The starting design is an antibody Fv modelled against archaeal ribonuclease P protein component 1, with VH making most of the contacts. Structures and effects on binding are inferred by computation throughout, and none has been measured.

Target sequence: MITADNIVSHEFIGLHTEIIQSTNPQVVGLNGRIINETKSMFSINTEKGVKSIAKSTNSWKFSIGGKEIVIAGSKITKRPFDRIGGKA

Starting design: VH: QVQLVQSGAEVKKPGSSVKVSCKASGGPFGLVINSWVRQAPGQGLEYLGEVILLLGYTNYNKKFKGRVTITADKSTSTAYMELSSLRSEDTAVYYCARSSGGRDDDDSSLHYWGQGTMVTVSS VL: DVVMTQSPLSLPVTLGQPASISCRSSQSLLNSNGNNKLNWFQQRPGQSPRRLIYKASNRDSGVPDRFSGSGSGTDFTLKISRVEAEDVGVYYCMQSLQDPYTFGQGTKLEIK

In silico complex, binder last:
Amino acid sequence: MITADNIVSHEFIGLHTEIIQSTNPQVVGLNGRIINETKSMFSINTEKGVKSIAKSTNSWKFSIGGKEIVIAGSKITKRPFDRIGGKA
Amino acid sequence: QVQLVQSGAEVKKPGSSVKVSCKASGGPFGLVINSWVRQAPGQGLEYLGEVILLLGYTNYNKKFKGRVTITADKSTSTAYMELSSLRSEDTAVYYCARSSGGRDDDDSSLHYWGQGTMVTVSS
Amino acid sequence: DVVMTQSPLSLPVTLGQPASISCRSSQSLLNSNGNNKLNWFQQRPGQSPRRLIYKASNRDSGVPDRFSGSGSGTDFTLKISRVEAEDVGVYYCMQSLQDPYTFGQGTKLEIK
Repeated sequence: MITADNIVSHEFIGLHTEIIQSTNPQVVGLNGRIINETKSMFSINTEKGVKSIAKSTNSWKFSIGGKEIVIAGSKITKRPFDRIGGKA
Repeated sequence: QVQLVQSGAEVKKPGSSVKVSCKASGGPFGLVINSWVRQAPGQGLEYLGEVILLLGYTNYNKKFKGRVTITADKSTSTAYMELSSLRSEDTAVYYCARSSGGRDDDDSSLHYWGQGTMVTVSS
Repeated sequence: DVVMTQSPLSLPVTLGQPASISCRSSQSLLNSNGNNKLNWFQQRPGQSPRRLIYKASNRDSGVPDRFSGSGSGTDFTLKISRVEAEDVGVYYCMQSLQDPYTFGQGTKLEIK
């Protein structure tokens, strides 16, 4: 269940994504729905099964608000709170 | 559902800057895009730019590049738009708008709108 | 920038009659998924804009079914099957395929 206390850790869960560039060319084109996220990893439900992929070595395509956005994985390795541009 | 409340009207002199806030309440899930649109008196709508709230990524209409700065504070669910080097032609109502957010690839930006903030630039 | 051209710019309509607003883009609005990134907004007098339609034909929640959107590629239409008094305002199309997003000039709908 998503609650106020854990909603931040679920920000990418459920999004469809695709790797469009990688230091490992074998994963380019890998796509699916994100089913789990840690600081450094996405777990992705692909047609060939669940894969756990490092964020930082890849460029990720997302659909956010109906807009396709390519994000370097190094920019999303921080916790959700730390990813927002504003700070206390 | 989602309510966007903007800061109050401003009267500014040419050459100064203005910072408009847009605070959201509600909104259930996911990544959200906060966009800014302006409307000069009696005129149409003009897109300024946007920020992805959680990521801090911005995208600006290059017509305003160098003068507009869009920021966000996730902890207060507030977006900001600052416009510098104001001119009389910047007199307009400034709206914030927000995507519905979340995981629906069919969703698009500019779903929820704030009440608008009148900025008058006058010498 | 993608240019959005609306017609007519002024649309007087008799209550209960249909209304139709055209929007043309300078380039195709189809994205790679086959979706037209075309939106319609209503701005009632003295109010903020309200989104009516996204992806050319999808009504937002709470939008009456007398509003419908159609079209593909570069040519799009917003129709109101029976105009009501509350429909008075300015209608804008907007493309959301390419940055910067751009709006049409607006169509002012009035009751005559």

Numbering is sequential along each chain, and residues without a VH or VL label belong to the target. VH Leu31, Ile33, Ile52 and Leu54 cover a largely nonpolar surface that includes target Phe12, Ile64 and Ile69. CDR-H3 makes backbone hydrogen bonds with the target's Gly65–Gly66 loop, while VH Glu50 and VL Asp99 form salt bridges with Lys67.

VH S109L is predicted to be beneficial and becomes the baseline. Like the serine, the leucine bonds to Gly65 through its backbone. Hydrogen bonds appear from VH Ser108 to Gly65 and VL Tyr101 to Lys67, while that from VH Asp107 to Gly66 disappears, suggesting an indirect effect on how CDR-H3 sits.

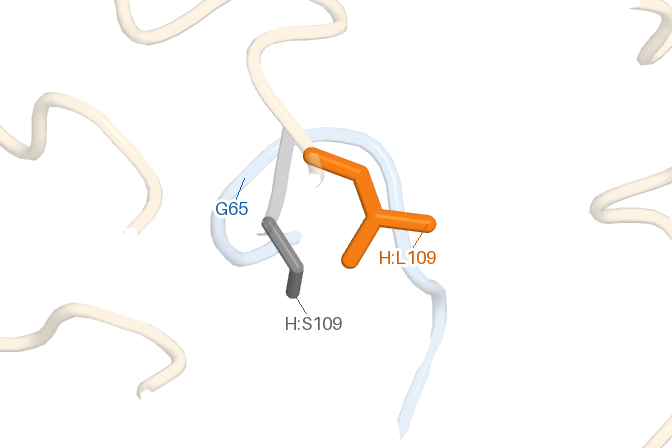
VH S109L beside Gly65, with the old side chain gray, the new one orange and the target blue. Only one of the repeated predictions is pictured each time, with dashes for its possible hydrogen bonds; the discussion ignores those that don't recur across predictions.

VH V32I ranks far worse. The valine only grazes Ile64, and with isoleucine the complex cannot be modelled reliably. CDR-H1 may lack room for the extra carbon.

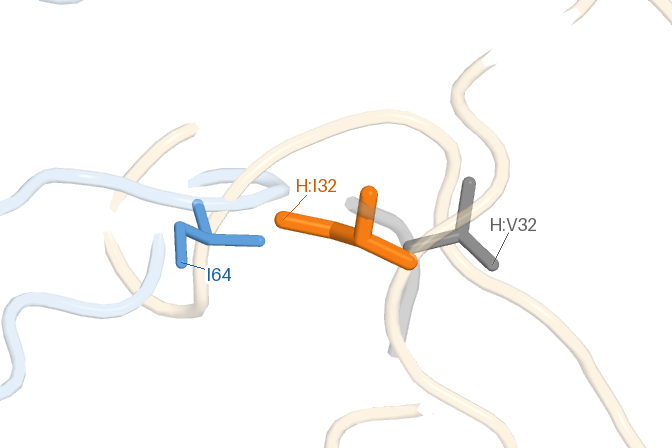
VH V32I near target Ile64, with the variant laid onto the earlier pose.

Combining VH L55I with VL N33P/K37L is predicted to be deleterious. In the baseline, VH Leu55 rests against Phe12, VL Asn33 brushes Glu68, and VL Lys37 hydrogen-bonds to the Gly66 backbone. A leucine side chain cannot make that bond, but the candidate has no dependable pose and the cause remains unresolved.

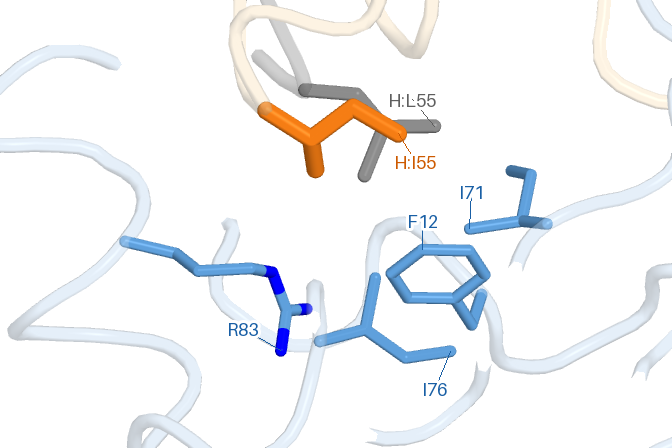
VH L55I with target Phe12, Ile71, Ile76 and Arg83.

The candidate carrying VH I52W/D106N and VL K37S ranks far worse, and its placement is uncertain. Tryptophan may be too large where VH Ile52 meets Ile64 and Ile69, and serine too short to reach Gly66 as the lysine does. VH Asp106 has only slight contact to lose.

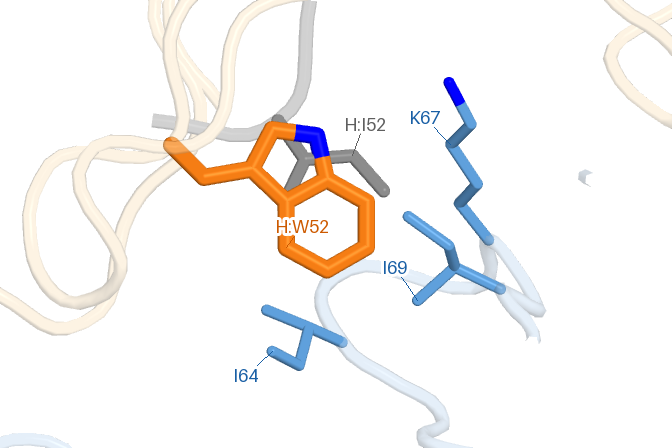
VH I52W with target Ile64, Lys67 and Ile69.

For VH L31Y/N59L/D107N, the prediction is strongly deleterious, and no reliable complex emerges. The original leucine lies against Glu11, Phe12 and Ile64, the asparagine grazes Lys67, and the aspartate meets Gly66. Crowding by tyrosine is plausible but is not tested alone.

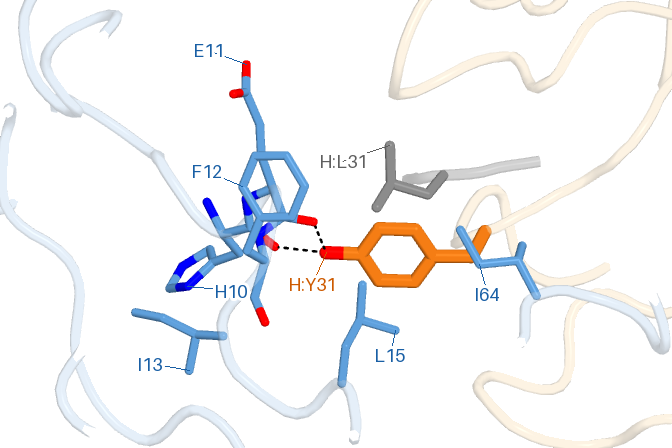
VH L31Y with target residues including Glu11, Phe12 and Ile64.

VH P28S/L53H ranks better and is carried forward. Neither position contacts the target consistently, before or after. New packing of VH Ile33 with Gly65, VH Leu54 with Phe12 and VH Tyr57 with Lys67 suggests that the two CDR loops settle differently.

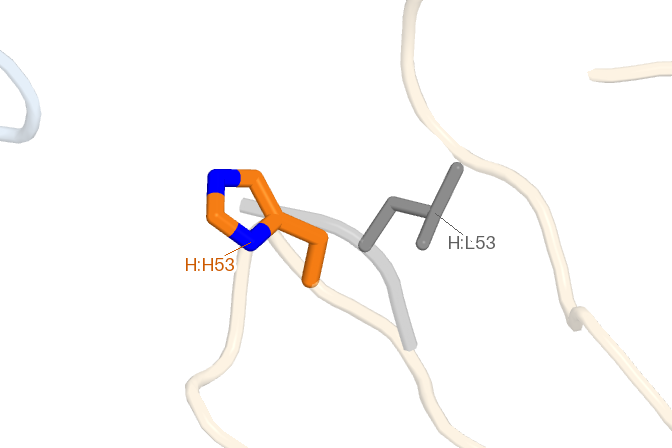
VH L53H, with no target residue close enough to be drawn.

VH L31V/H53L/S108G is predicted to be strongly deleterious. Valine keeps the leucine's contacts with Leu15 and Ile64 and adds Glu11 and Phe12, while VH position 53 stays disengaged. However, the Fv shifts, VH Gly108 lacks the serine's backbone bond to Gly65, and VH Ile33, Glu50 and Leu54 lose packing. These losses may outweigh the local gain.

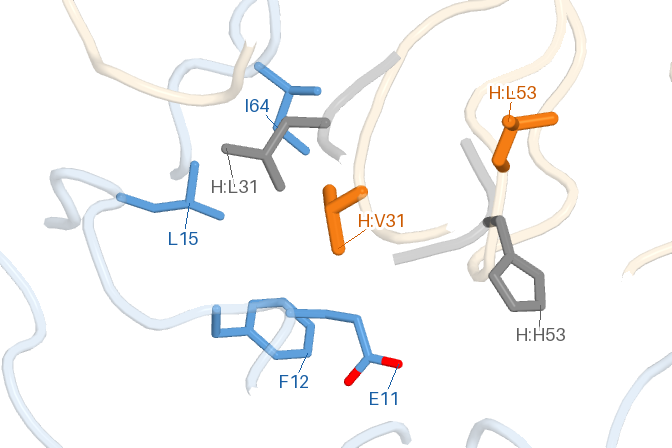
VH L31V/H53L with target Glu11, Phe12, Leu15 and Ile64.

With VH D104W, the design ranks worse. The aspartate forms a salt bridge with Arg33, whereas tryptophan finds no lasting partner. Trading an ion pair for an unused aromatic ring probably explains the cost.

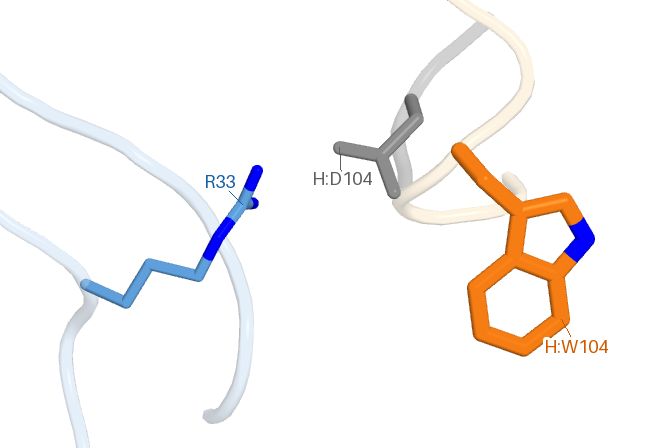
VH D104W near target Arg33.

VH D106Q/D107H is predicted to be deleterious. Both aspartates lightly touch Gly65 and Gly66, as does the histidine, while the glutamine gains a hydrogen bond to Ser63. VH Ile33 loses its packing against Gly65, but the contacts offer no clear explanation.

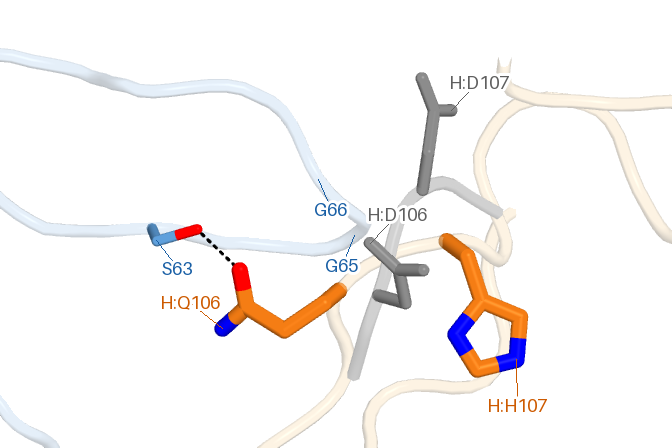
VH D106Q/D107H with target Ser63, Gly65 and Gly66.

The pair VH S100A/L109S ranks worse. VH position 100 has no steady contact in either form, while the backbone bond from VH position 109 to Gly65 fades to a light touch. This agrees with the earlier preference for leucine over serine, although the alanine may contribute.

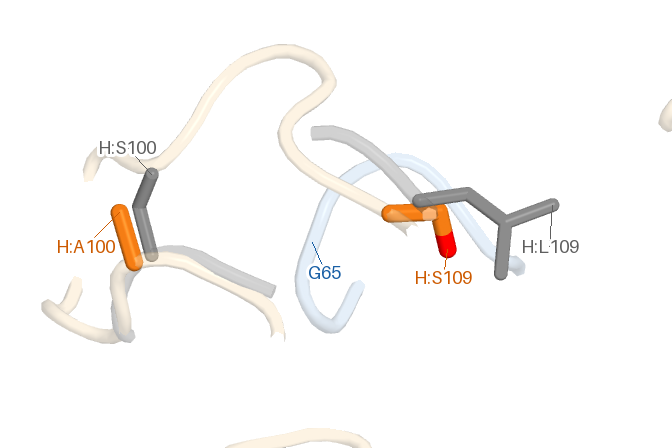
VH S100A/L109S near target Gly65.

VH D104Y/D105L together with VL K37Y is predicted to be deleterious. The new leucine packs against Leu15 and Ile64, and VL Tyr37 against Gly65 and Gly66. The pose moves, however, and both the Arg33 salt bridge and the lysine's bond to Gly66 are lost. The added contacts apparently do not compensate.

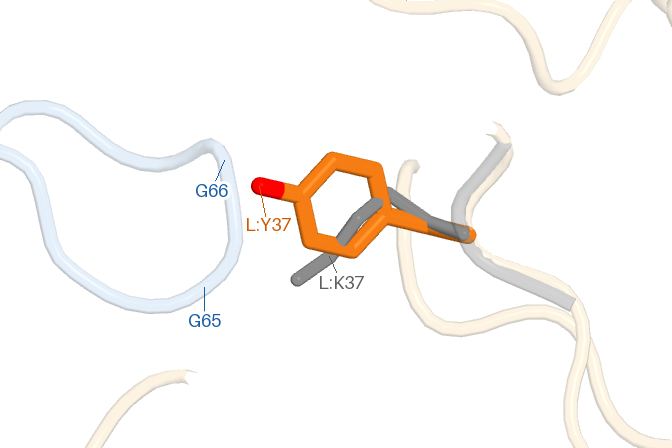
VL K37Y beside target Gly65 and Gly66, with the old binder laid onto the new pose.

The substitution VH E50Q ranks worse. Glutamine still lies against Lys67, but a hydrogen bond replaces the salt bridge. Because the two side chains are nearly the same size, the result points to a preference for negative charge here.

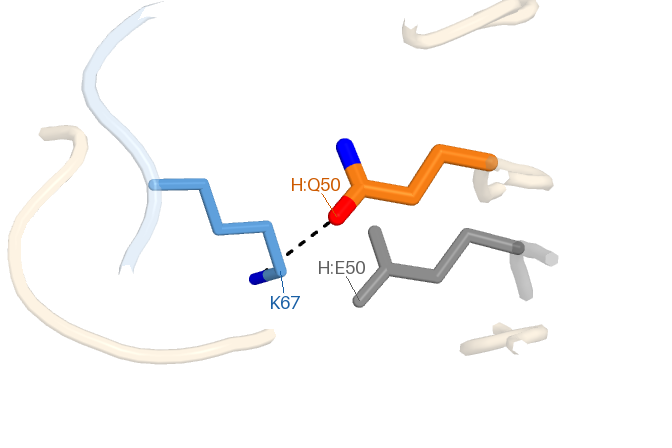
VH E50Q beside target Lys67.

VH G30S/L31T/S108G is predicted to be beneficial and joins the baseline. VH Ser30 hydrogen-bonds to Glu11 from a previously idle position, while the threonine gives up leucine's packing for light contact with Glu11 and Ile64. VH Gly108 retains the backbone bond to Gly65, though VH Leu109 loses its own. The new serine bond may drive the gain, but its effect is not isolated.

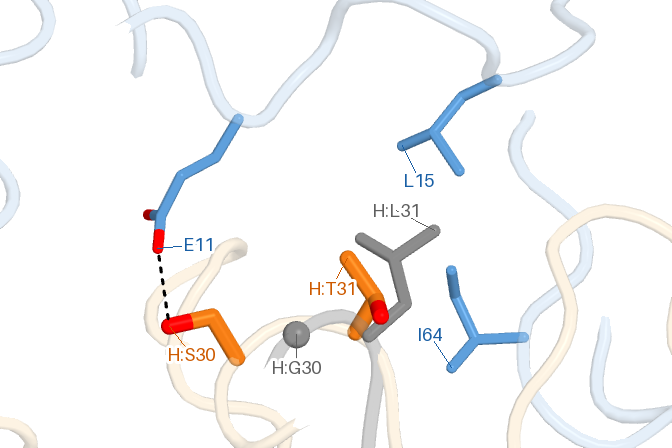
VH G30S/L31T with target Glu11, Leu15 and Ile64.

For VH N34F/I52V/L109Y, the prediction is neutral, so the baseline stands. Phenylalanine, like the asparagine, does not engage the target, and valine loosens the isoleucine's contact with Ile64 and Ile69. VH Tyr109 takes over the Gly65 backbone bond from VH Gly108, and VH Tyr57 gains contacts with Lys67 and Ile71. Gains and losses may cancel.

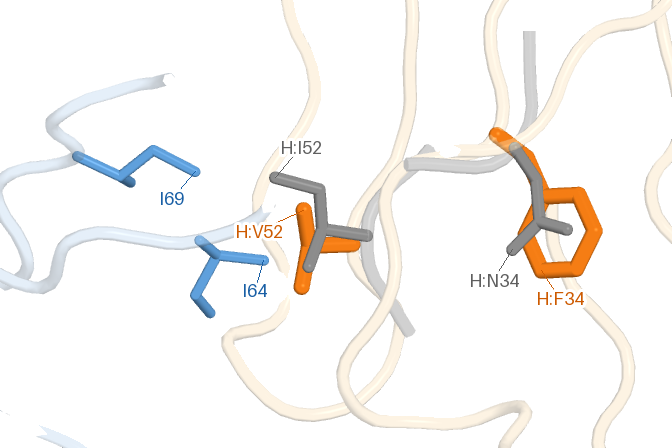
VH N34F/I52V with target Ile64 and Ile69.

VH I52V/G101D/D105T ranks better and becomes the baseline. Valine again only grazes Ile64 and Ile69, VH position 101 remains without a partner, and the threonine brushes Arg33 instead of the glycine loop. The benefit may be indirect: VH Leu55 now meets Ile64, VH Asp107 meets Gly66, and the Gly65 bond returns to VH Leu109. The salt bridge from VH Asp104 to Arg33 disappears, so it seems dispensable in this setting.

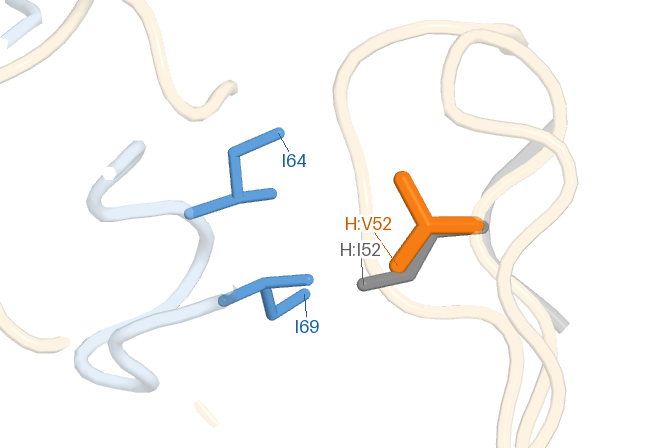
VH I52V beside target Ile64 and Ile69.

VH I33P/T58E/L109I is predicted to be strongly deleterious. VH Ile33 spans Ile64, Gly65 and Lys67, whereas proline reaches only Ile64. VH Ile109 lacks the leucine's bond to Gly65, and VH position 58 stays outside the interface. Proline and β-branched isoleucine both restrict the backbone, so either could distort the fit.

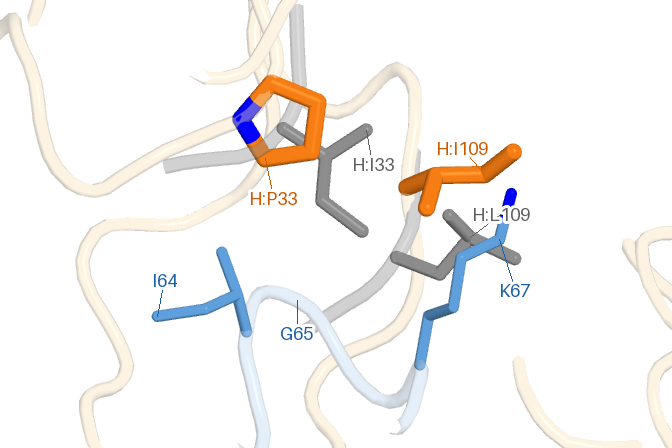
VH I33P/L109I with target Ile64, Gly65 and Lys67.

The combination of VH H53Y/G102Y and VL D99E ranks far worse. In this baseline, VH His53 bonds to the Gly86 backbone and lies along Gly86–Ala88, whereas its replacement meets Pro80 and Ile84. VH Tyr102, replacing a glycine with only light contacts, packs against Gly14 and Leu15 and apparently displaces VH Arg103. VL Glu99 preserves the Lys67 salt bridge, making the tyrosines the likelier cause.

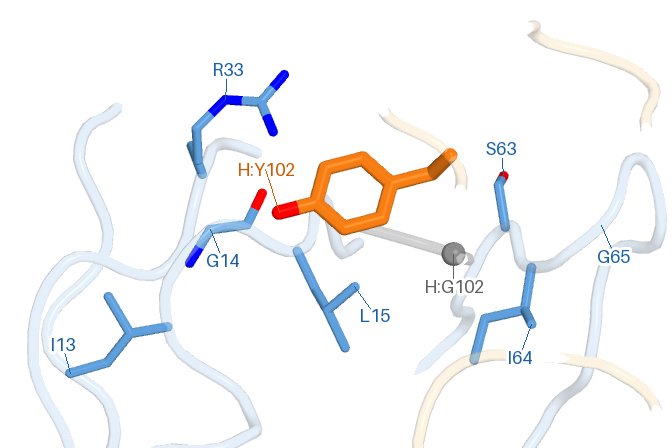
VH G102Y with target residues including Gly14, Leu15 and Arg33.

The best design overall carries VH P28S/G30S/L31T/I52V/L53H/G101D/D105T/S108G/S109L with VL unchanged. It ranks far better than the start, and its interface is predicted with confidence.

Final design: VH: QVQLVQSGAEVKKPGSSVKVSCKASGGSFSTVINSWVRQAPGQGLEYLGEVVHLLGYTNYNKKFKGRVTITADKSTSTAYMELSSLRSEDTAVYYCARSSDGRDTDDGLLHYWGQGTMVTVSS VL: DVVMTQSPLSLPVTLGQPASISCRSSQSLLNSNGNNKLNWFQQRPGQSPRRLIYKASNRDSGVPDRFSGSGSGTDFTLKISRVEAEDVGVYYCMQSLQDPYTFGQGTKLEIK

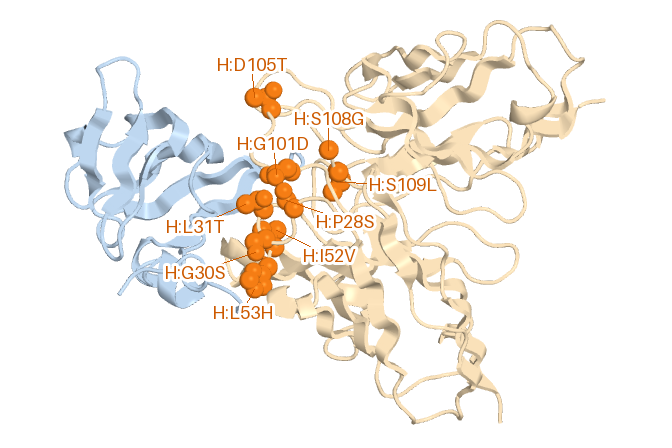
The final complex, with the target pale blue, the binder pale orange and side chains that differ from the start as orange spheres.

The predictions favor a binder that surrounds target Lys67 with the carboxylates of VH Glu50 and VL Asp99, supported by VL Tyr101, and that bonds to the Gly65–Gly66 backbone through the main chain of VH Leu109 and the side chain of VL Lys37. The adjoining surface of Phe12, Phe62, Ile64, Ile69 and Ile71 suits hydrophobic side chains, supplied by VH Ile33, Leu54, Leu55 and Tyr57. Polar partners complete the modelled site, with VH Ser30 and VH Lys74 at Glu11, VH His53 at the target's C terminus, and VH Arg103 lying across Gly14 and Leu15.

Single substitutions give the clearest preferences, all in VH: glutamate over glutamine at 50, leucine over serine at 109, valine over isoleucine at 32 and aspartate over tryptophan at 104. Combined substitutions argue more tentatively against large aromatics at VH 31, 52, 53 and 102, proline at VH 33, and replacing VL Lys37. Added packing is generally not favored when it shifts the pose or displaces existing contacts.